# Shaping a minibinder against a GCN5 family acetyltransferase

A tryptophan, set in a helix among histidine, tyrosine and arginine side chains, marked the binding site on the target, a GCN5 family acetyltransferase from Bacillales. The binder was a helical protein of 85 residues, and each candidate carried one edit to the current lead, the best design up to that point. All structures and effects described here were predicted, and none came from a binding measurement.

Target sequence: MKIRMGTIEDVTSIAQVHVASWQTTYKGIISDDYLNNLSVESRLNNWNGVFQNPKPDHAVIVVENDDGAIVGFTHGGKCRSEQYNFDSEVYSIYLLKEYQGQGYGKALFSTLINHLKLHNYHSCMLWVLADNSAKAFYSSLGGKIFAEKDIQIGNDILKELAFGWDELV

Starting binder: GFSPEARRLLDILNKQLGYAAKEYESEPALRRFFREVQRLAAAGDAAGLRDHLRRNRDALSYLSSLAAEAIQETASRLIRELEKQ

Computed backbone of the complex, before any changes:
């Protein structure tokens, strides 16, 4: 596997991985109707905006398989919420299903954390669905649950958990 | 009036905003932003809703990425449905 900073040339691949990873990760949690109608074009437009307005302390990091195809990504930067006592945030982290459970997620997370440390961030938080098995992954990385909230996605009412790292390691 | 699909999407959007309200109820500027989303959507004002969301993108960042994506996705579907009229 190869981990690197994403570039604007990666936007189409990132948008495709974004939609594909939702369709597998949230199957059985979010309705098939919602997942099957996700817009790749909407994600492509959002990712174009991210790369066209770069912030040095933020990062979009991609992972390639041995064939050079992008199979996962993470995005993070300054914490967007003022109500919690963390200075940075993982906004998203997604992998294609066939690459899960093989160290790719840890590599993406660790690379993003190192970037945040280099930009003088000291703590980090993220949101994850309570029904997402990735909770165990974040716990294994030393994250601690500190908040929860309800959200609605399509017709589904779901719970999100906030994980926090008081120190970046 | 709203088509049946537009009514369904509006109902979903209102529920999504209701769950998000717990995050922004103490923040007057965020309350105003989300009330305007509701008003424009209920009025069937596709162009106004599109413009409001584009100009105020940062307001959604108060929410988790999942919640923000859900609101944007439902709003986009509603806008497209309204534009068919």
């Amino acid at each position: 596997m190869k981990i690197r900073m994403g570039t604007i040339e990666d936007v189409t691949s990132i948008a495709q991985v974004h939609v594909a990873s939702w369709q597998t990760t949230y199957k059985g949690i979010i309705s098939d109707d919602y997942l099957n109608n996700l817009s790749v074009e909407s994600r492509l437009n959002n990712w174009n905006g991210v790369f066209q307005n770069p912030k040095p302390d933020h990062a979009v990091i991609v992972v390639e398989n041995d064939d050079g195809a992008i199979v996962g990504f993470t995005h993070g930067g300054k914490c967007r919420s003022e109500q919690y006592n963390f200075d940075s945030e993982v906004y998203s982290i997604y992998l294609l299903k066939e690459y899960q459970g093989q160290g790719y997620g840890k590599a993406l997370f660790s690379t993003l954390i190192n970037h945040l440390k280099l930009h003088n961030y000291h703590s980090c938080m993220l949101w994850v669905l309570a029904d997402n098995s990735a909770k165990a992954f974040y716990s294994s990385l030393g994250g601690k649950i500190f908040a929860e909230k309800d959200i609605q996605i399509g017709n589904d009412i779901l719970k999100e958990l906030a994980f926090g790292w008081d120190e970046l390691v | 009036g709203f088509s049946p699909e537009a009514r369904r999407l509006l109902d979903i959007l209102n529920k999504q905003l209701g769950y998000a309200a717990k995050e922004y109820e103490s923040e007057p500027a965020l309350r105003r932003f989300f009330r305007e989303v509701q008003r424009l959507a209920a009025a069937g004002d596709a162009a106004g809703l599109r413009d409001h969301l584009r100009r105020n993108r940062d307001a959604l960042s108060y929410l988790s990425s999942l919640a923000a994506e859900a609101i944007q996705e439902t709003a986009s579907r509603l806008i497209r449905e309204l534009e068919k009229q």

In the starting model, binder helix 4 set L66 and E69 against that tryptophan, target W22, while binder E69 and E73 formed salt bridges with target R43. Binder helix 1 lay along the target's strands and turn from K149 to I157.

## Helices 1 and 4

Following R8F, the binder–target complex showed essentially unchanged predicted binding. Binder R8, in helix 1, had only grazed target D33 and N155. The phenylalanine rested against N155, while binder Y19 lost touch with target I151. The new packing brought no evident net benefit, and the starting design remained the current lead.

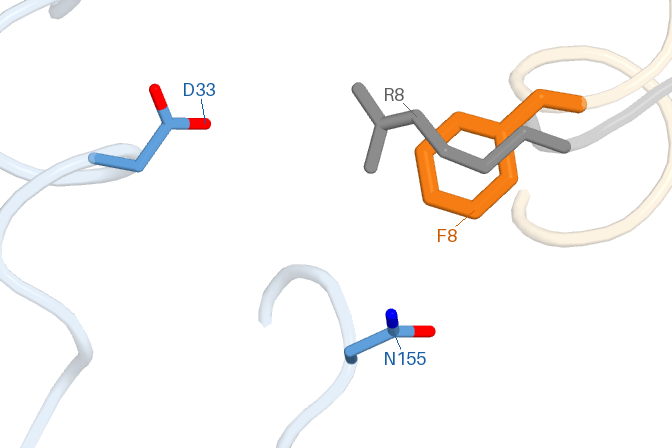
The R8F edit beside target D33 and N155, with the old side chain in gray, the new one in orange and target residues in blue. Each close-up shows one of several predicted models, with close polar atoms joined by dashes; some don't hold up in repeat predictions, and the text doesn't count them.

The A70S change hurt binding in the model. Alanine and serine both sat against target I153 from helix 4, so the contacts alone did not explain the loss. A hydroxyl is costly to bury beside a hydrocarbon side chain, and serine favors helices less than alanine does; either could have mattered. Alanine stayed.

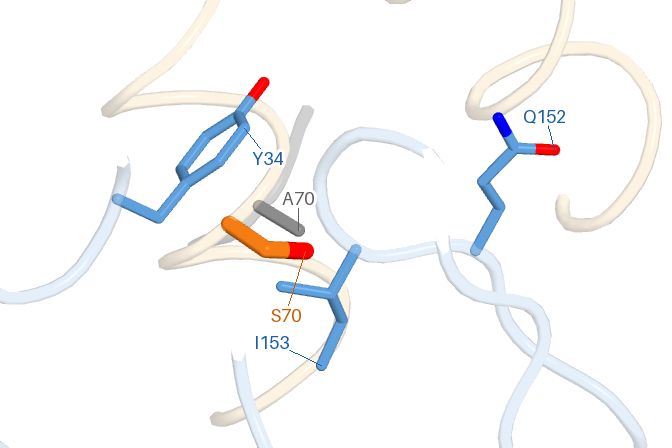
The A70S edit with target Y34, Q152 and I153.

What S76H did, basically, was boost predicted binding. Binder S76, farther along helix 4, had made no lasting contact with the target. The histidine hydrogen-bonded to target S39 and lay against target E41, and binder E73 gained a hydrogen bond to the S39 backbone. The larger polar side chain apparently spanned a gap that serine could not. This candidate became the current lead.

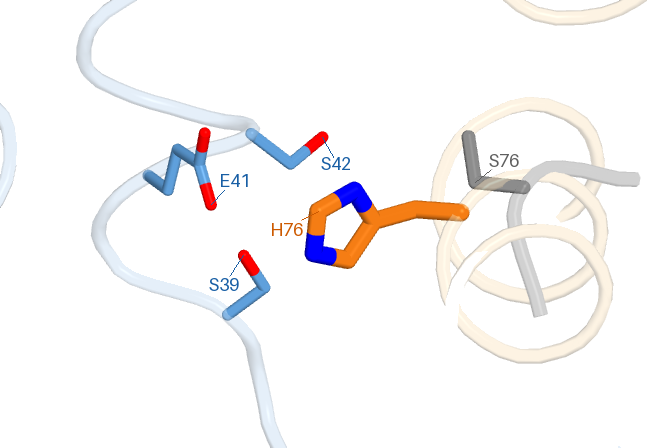
The S76H edit with target S39, E41 and S42.

Following E73D, the complex showed improved binding in the model. The aspartate, in helix 4, preserved the glutamate's packing against target Y34 and L38, its bond to the S39 backbone and its salt bridge with R43, and added a hydrogen bond to Y34. Binder R50 also paired with target E41, and binder E69 bonded to target W22, although binder H76 and R77 gave up hydrogen bonds to target S39 and Y34, respectively. An acid shorter by one methylene seemed to fit this spot more closely. The edit was carried forward with S76H.

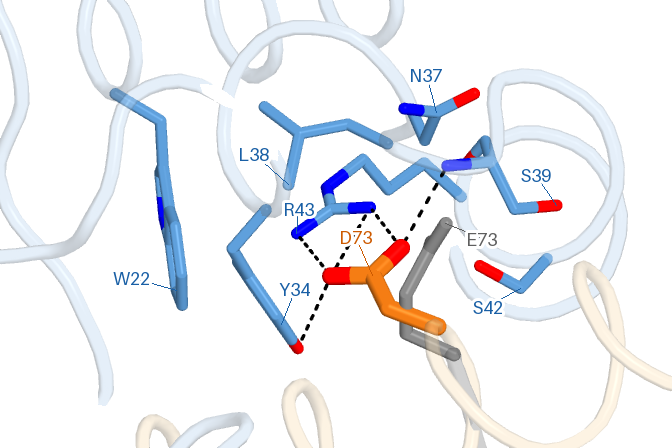
The E73D edit among target Y34, L38, S39 and R43.

The R77E change was predicted to hurt binding. Binder R77, in helix 4, had formed a salt bridge with target D33 and leaned on target N37, whereas the glutamate found no steady partner. Reversing the charge probably turned attraction to D33 into repulsion, though contacts along binder helix 1 shifted too. The current lead kept its arginine.

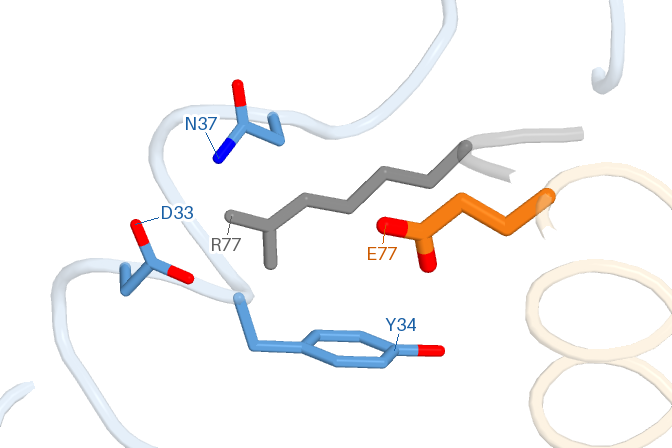
The R77E edit with target D33, Y34 and N37.

## Along helix 1

What R8K did was leave predicted binding much as it was. In the current lead, binder R8 had come to form a salt bridge with target D33; the lysine made no persistent contact. That bridge therefore seemed to contribute little, as is common for ion pairs exposed to water. The edit was not kept.

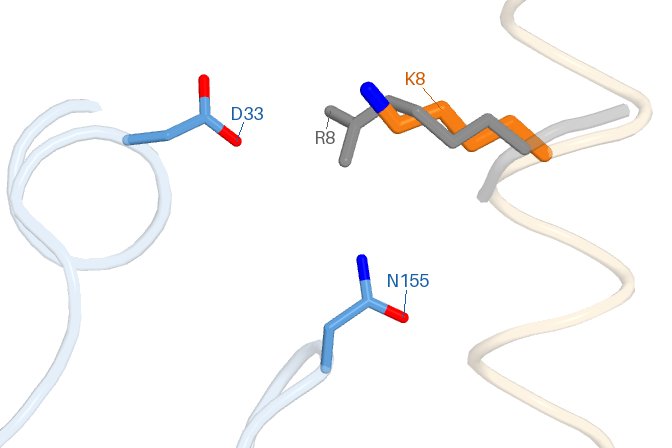
The R8K edit with target D33 and N155.

Following E23R, modelled binding was about the same. Binder E23 had lain against target K149 in a salt bridge, while the arginine merely brushed target K149 and D150. Elsewhere, binder K15 gained a hydrogen bond to target N155, and binder A67 met target I151. Either these gains offset the loss or the bridge had been worth little. The current lead stood.

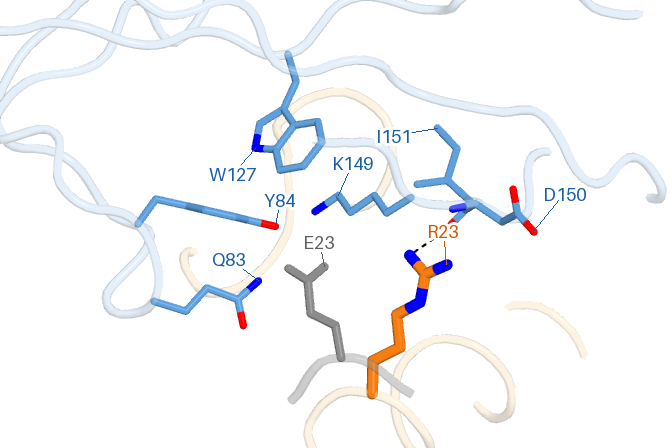
The E23R edit near target W127, K149, D150 and I151.

The Q16L change hurt predicted binding severely. Binder Q16 had rested on target Q152 and hydrogen-bonded to the backbone of target G154. Leucine kept the packing but had no polar group for the bond. Binder R8, I12 and Y19 also lost contacts with target D33, N155 and Q152, respectively, suggesting that a polar residue here helped seat the whole helix. The candidate was set aside.

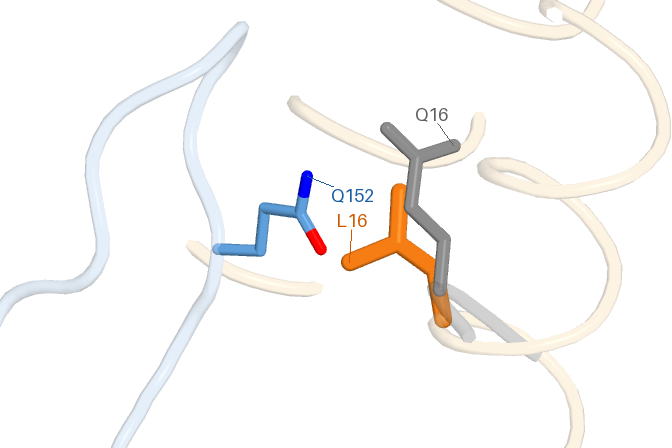
The Q16L edit beside target Q152, with the old binder laid onto the new pose.

## From helix 3 through the loop into helix 4

What R54Q did, in essence, was leave computed binding where it stood. Binder R54, in helix 3, had lain against target N45, which the shorter glutamine scarcely reached. Binder S65 also lost its hydrogen bond to target R80. Neither contact appeared decisive, and the current lead was unchanged.

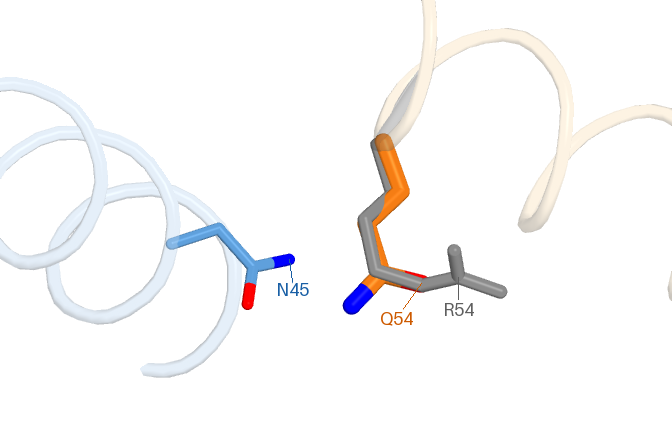
The R54Q edit beside target N45.

Following S64A, the complex showed greatly impaired binding in the model. Binder S64, in the loop before helix 4, had touched target W127 and hydrogen-bonded to target E160. Alanine, lacking the hydroxyl, met target Y91 instead. Distant contacts moved as well, with binder Q16 trading the backbone of target G154 for that of Q152. The penalty may thus have reflected a shifted pose more than the missing bond itself. Serine was retained.

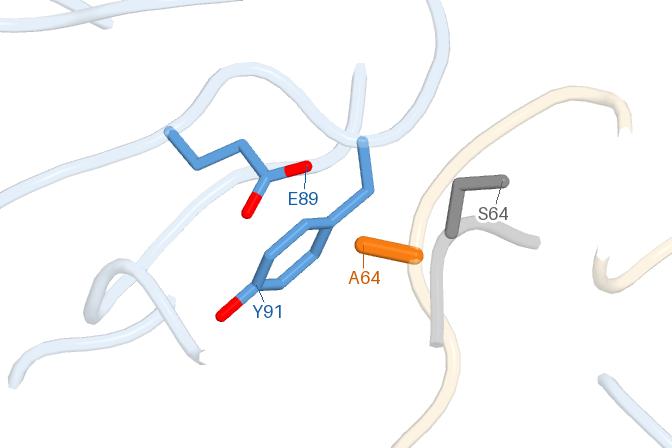
The S64A edit near target E89 and Y91, with the old binder laid onto the new pose.

The E69T change sharply weakened predicted binding. From helix 4, binder E69 had hydrogen-bonded to target H18 and W22 and formed a salt bridge with target R43. Threonine still touched W22 and R43 but made none of those polar interactions, presumably because it lacked both reach and charge. Binder Q72 switched its hydrogen bond from target N46 to R43, which did not make up the difference. The edit was dropped.

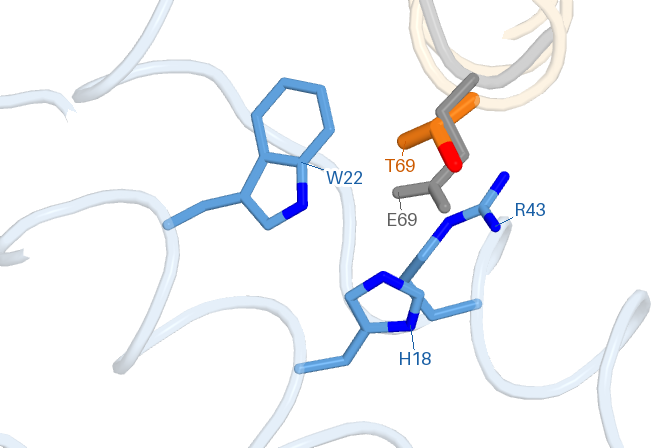
The E69T edit with target H18, W22 and R43.

What S65M did was reduce modelled binding. The binder's loop serine had hydrogen-bonded to target R80 and the backbone of target Y91; methionine simply lay against Y91. Binder E69 lost its bond to target W22, and binder D73 lost its hold on target L38 and S39, so the added bulk may have disturbed helix 4. The current lead kept S65.

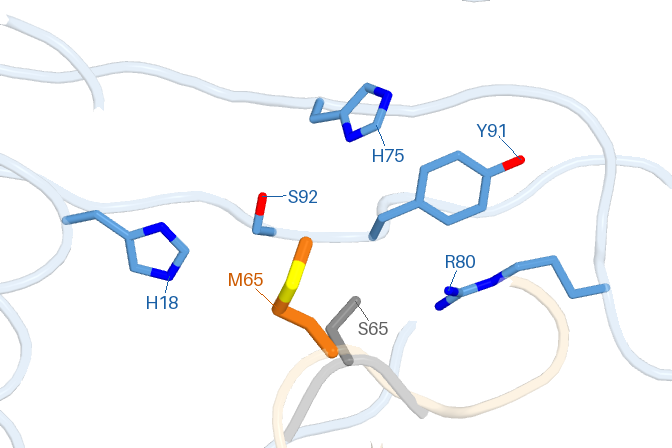
The S65M edit among target H18, H75, R80, Y91 and S92.

## Around target G154, N37 and N46

Following Q16E, the complex showed improved predicted binding. Like the glutamine before it, this helix 1 glutamate lay against target Q152 and bonded to the G154 backbone, so local contacts did not explain the gain. Farther away, binder N56 bonded to the backbone of target N45, binder R57 bonded to target N53, and binder L60 settled against target G49. These contacts may have outweighed the hydrogen bonds lost from binder S64 to target E160 and from binder S65 to target R80. The candidate became the current lead.

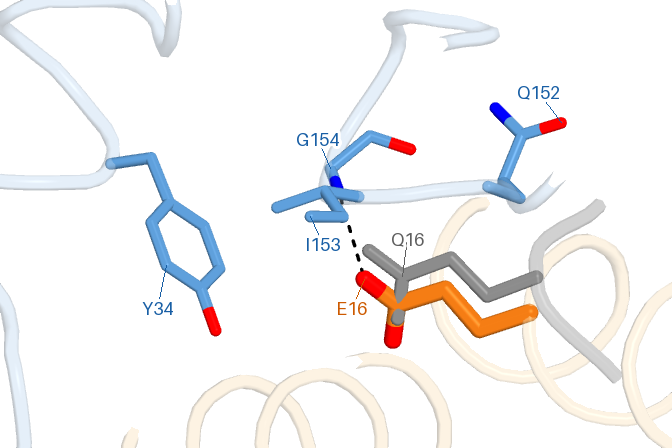
The Q16E edit with target Y34, Q152, I153 and G154.

The R80T change, in binder helix 4, hurt computed binding. The arginine had reached the backbone of target N37 with a hydrogen bond, while threonine, probably too short, made no stable contact. Binder S64 regained its bond to target E160, but binder N56 and R57 lost theirs to target N45 and N53. The edit was not adopted.

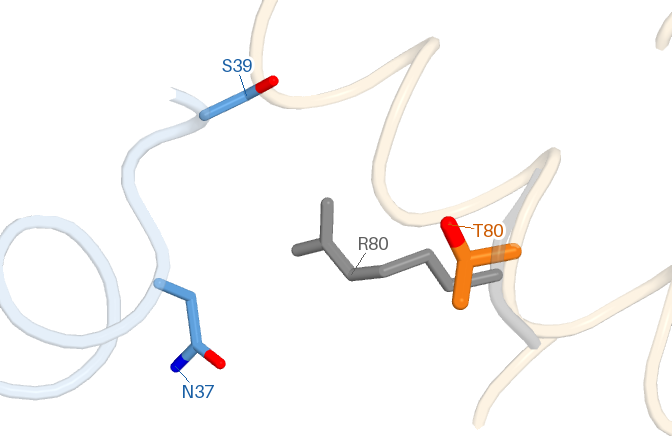
The binder's R80T edit with target N37 and S39.

What L63K did, basically, was reduce predicted binding. The binder's loop leucine had rested on target N46, whereas the lysine lay against target R80, plausibly an unfavorable meeting of positive charges. Binder N56 and L60 lost their contacts with target N45 and G49, and binder R57 changed partners. Leucine stayed.

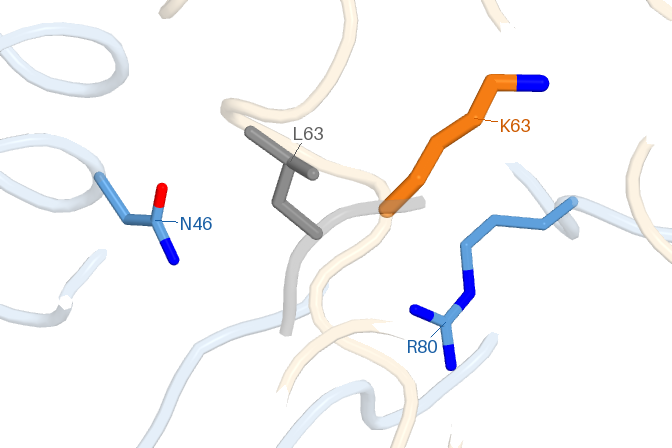
The L63K edit with target N46 and R80.

## The interface as a whole

The best design combined S76H, E73D and Q16E. It was predicted to bind far better than the starting design, and its interface was modelled with confidence.

Final binder: GFSPEARRLLDILNKELGYAAKEYESEPALRRFFREVQRLAAAGDAAGLRDHLRRNRDALSYLSSLAAEAIQDTAHRLIRELEKQ

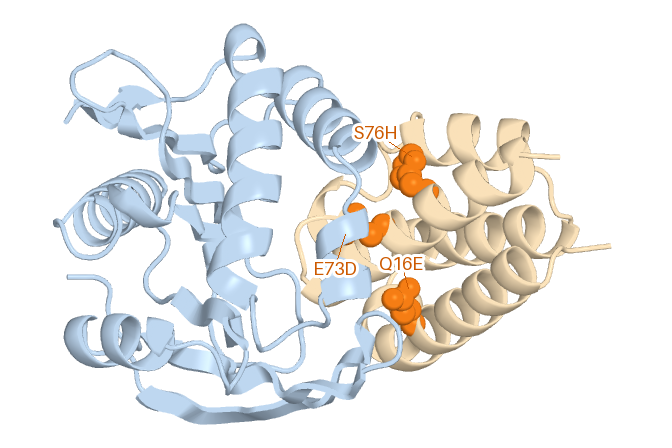
The whole final complex, with the target in pale blue, the binder in pale orange and the side chains that differ from the start as orange spheres.

The predictions favored a binder anchored by helix 4. There, binder L66 nestled among target W22, Y26, L129 and I151, although no candidate tested it, and alanine suited position 70 better than serine. Acids served target R43: a glutamate at binder position 69, long enough to reach target H18, and a shorter aspartate at 73, beside target Y34. Farther along the helix, the models preferred histidine at 76 and arginines at 77 and 80, facing the target's surface from D33 to S42.

On binder helix 1, the predictions favored a polar side chain at 16 able to bond to the target's G154 backbone, with glutamate the best of those tried. In the loop they preferred leucine at 63 and small polar serines at 64 and 65, though the serines were tested only before Q16E rearranged that region. Binder positions 8, 23 and 54 tolerated the edits made. The choices to avoid, by these predictions, were a hydrophobic residue at 16, a positive charge at 63, loss of the hydroxyl at 64, bulk at 65, a short neutral side chain at 69 or 80, and an acid at 77 facing target D33.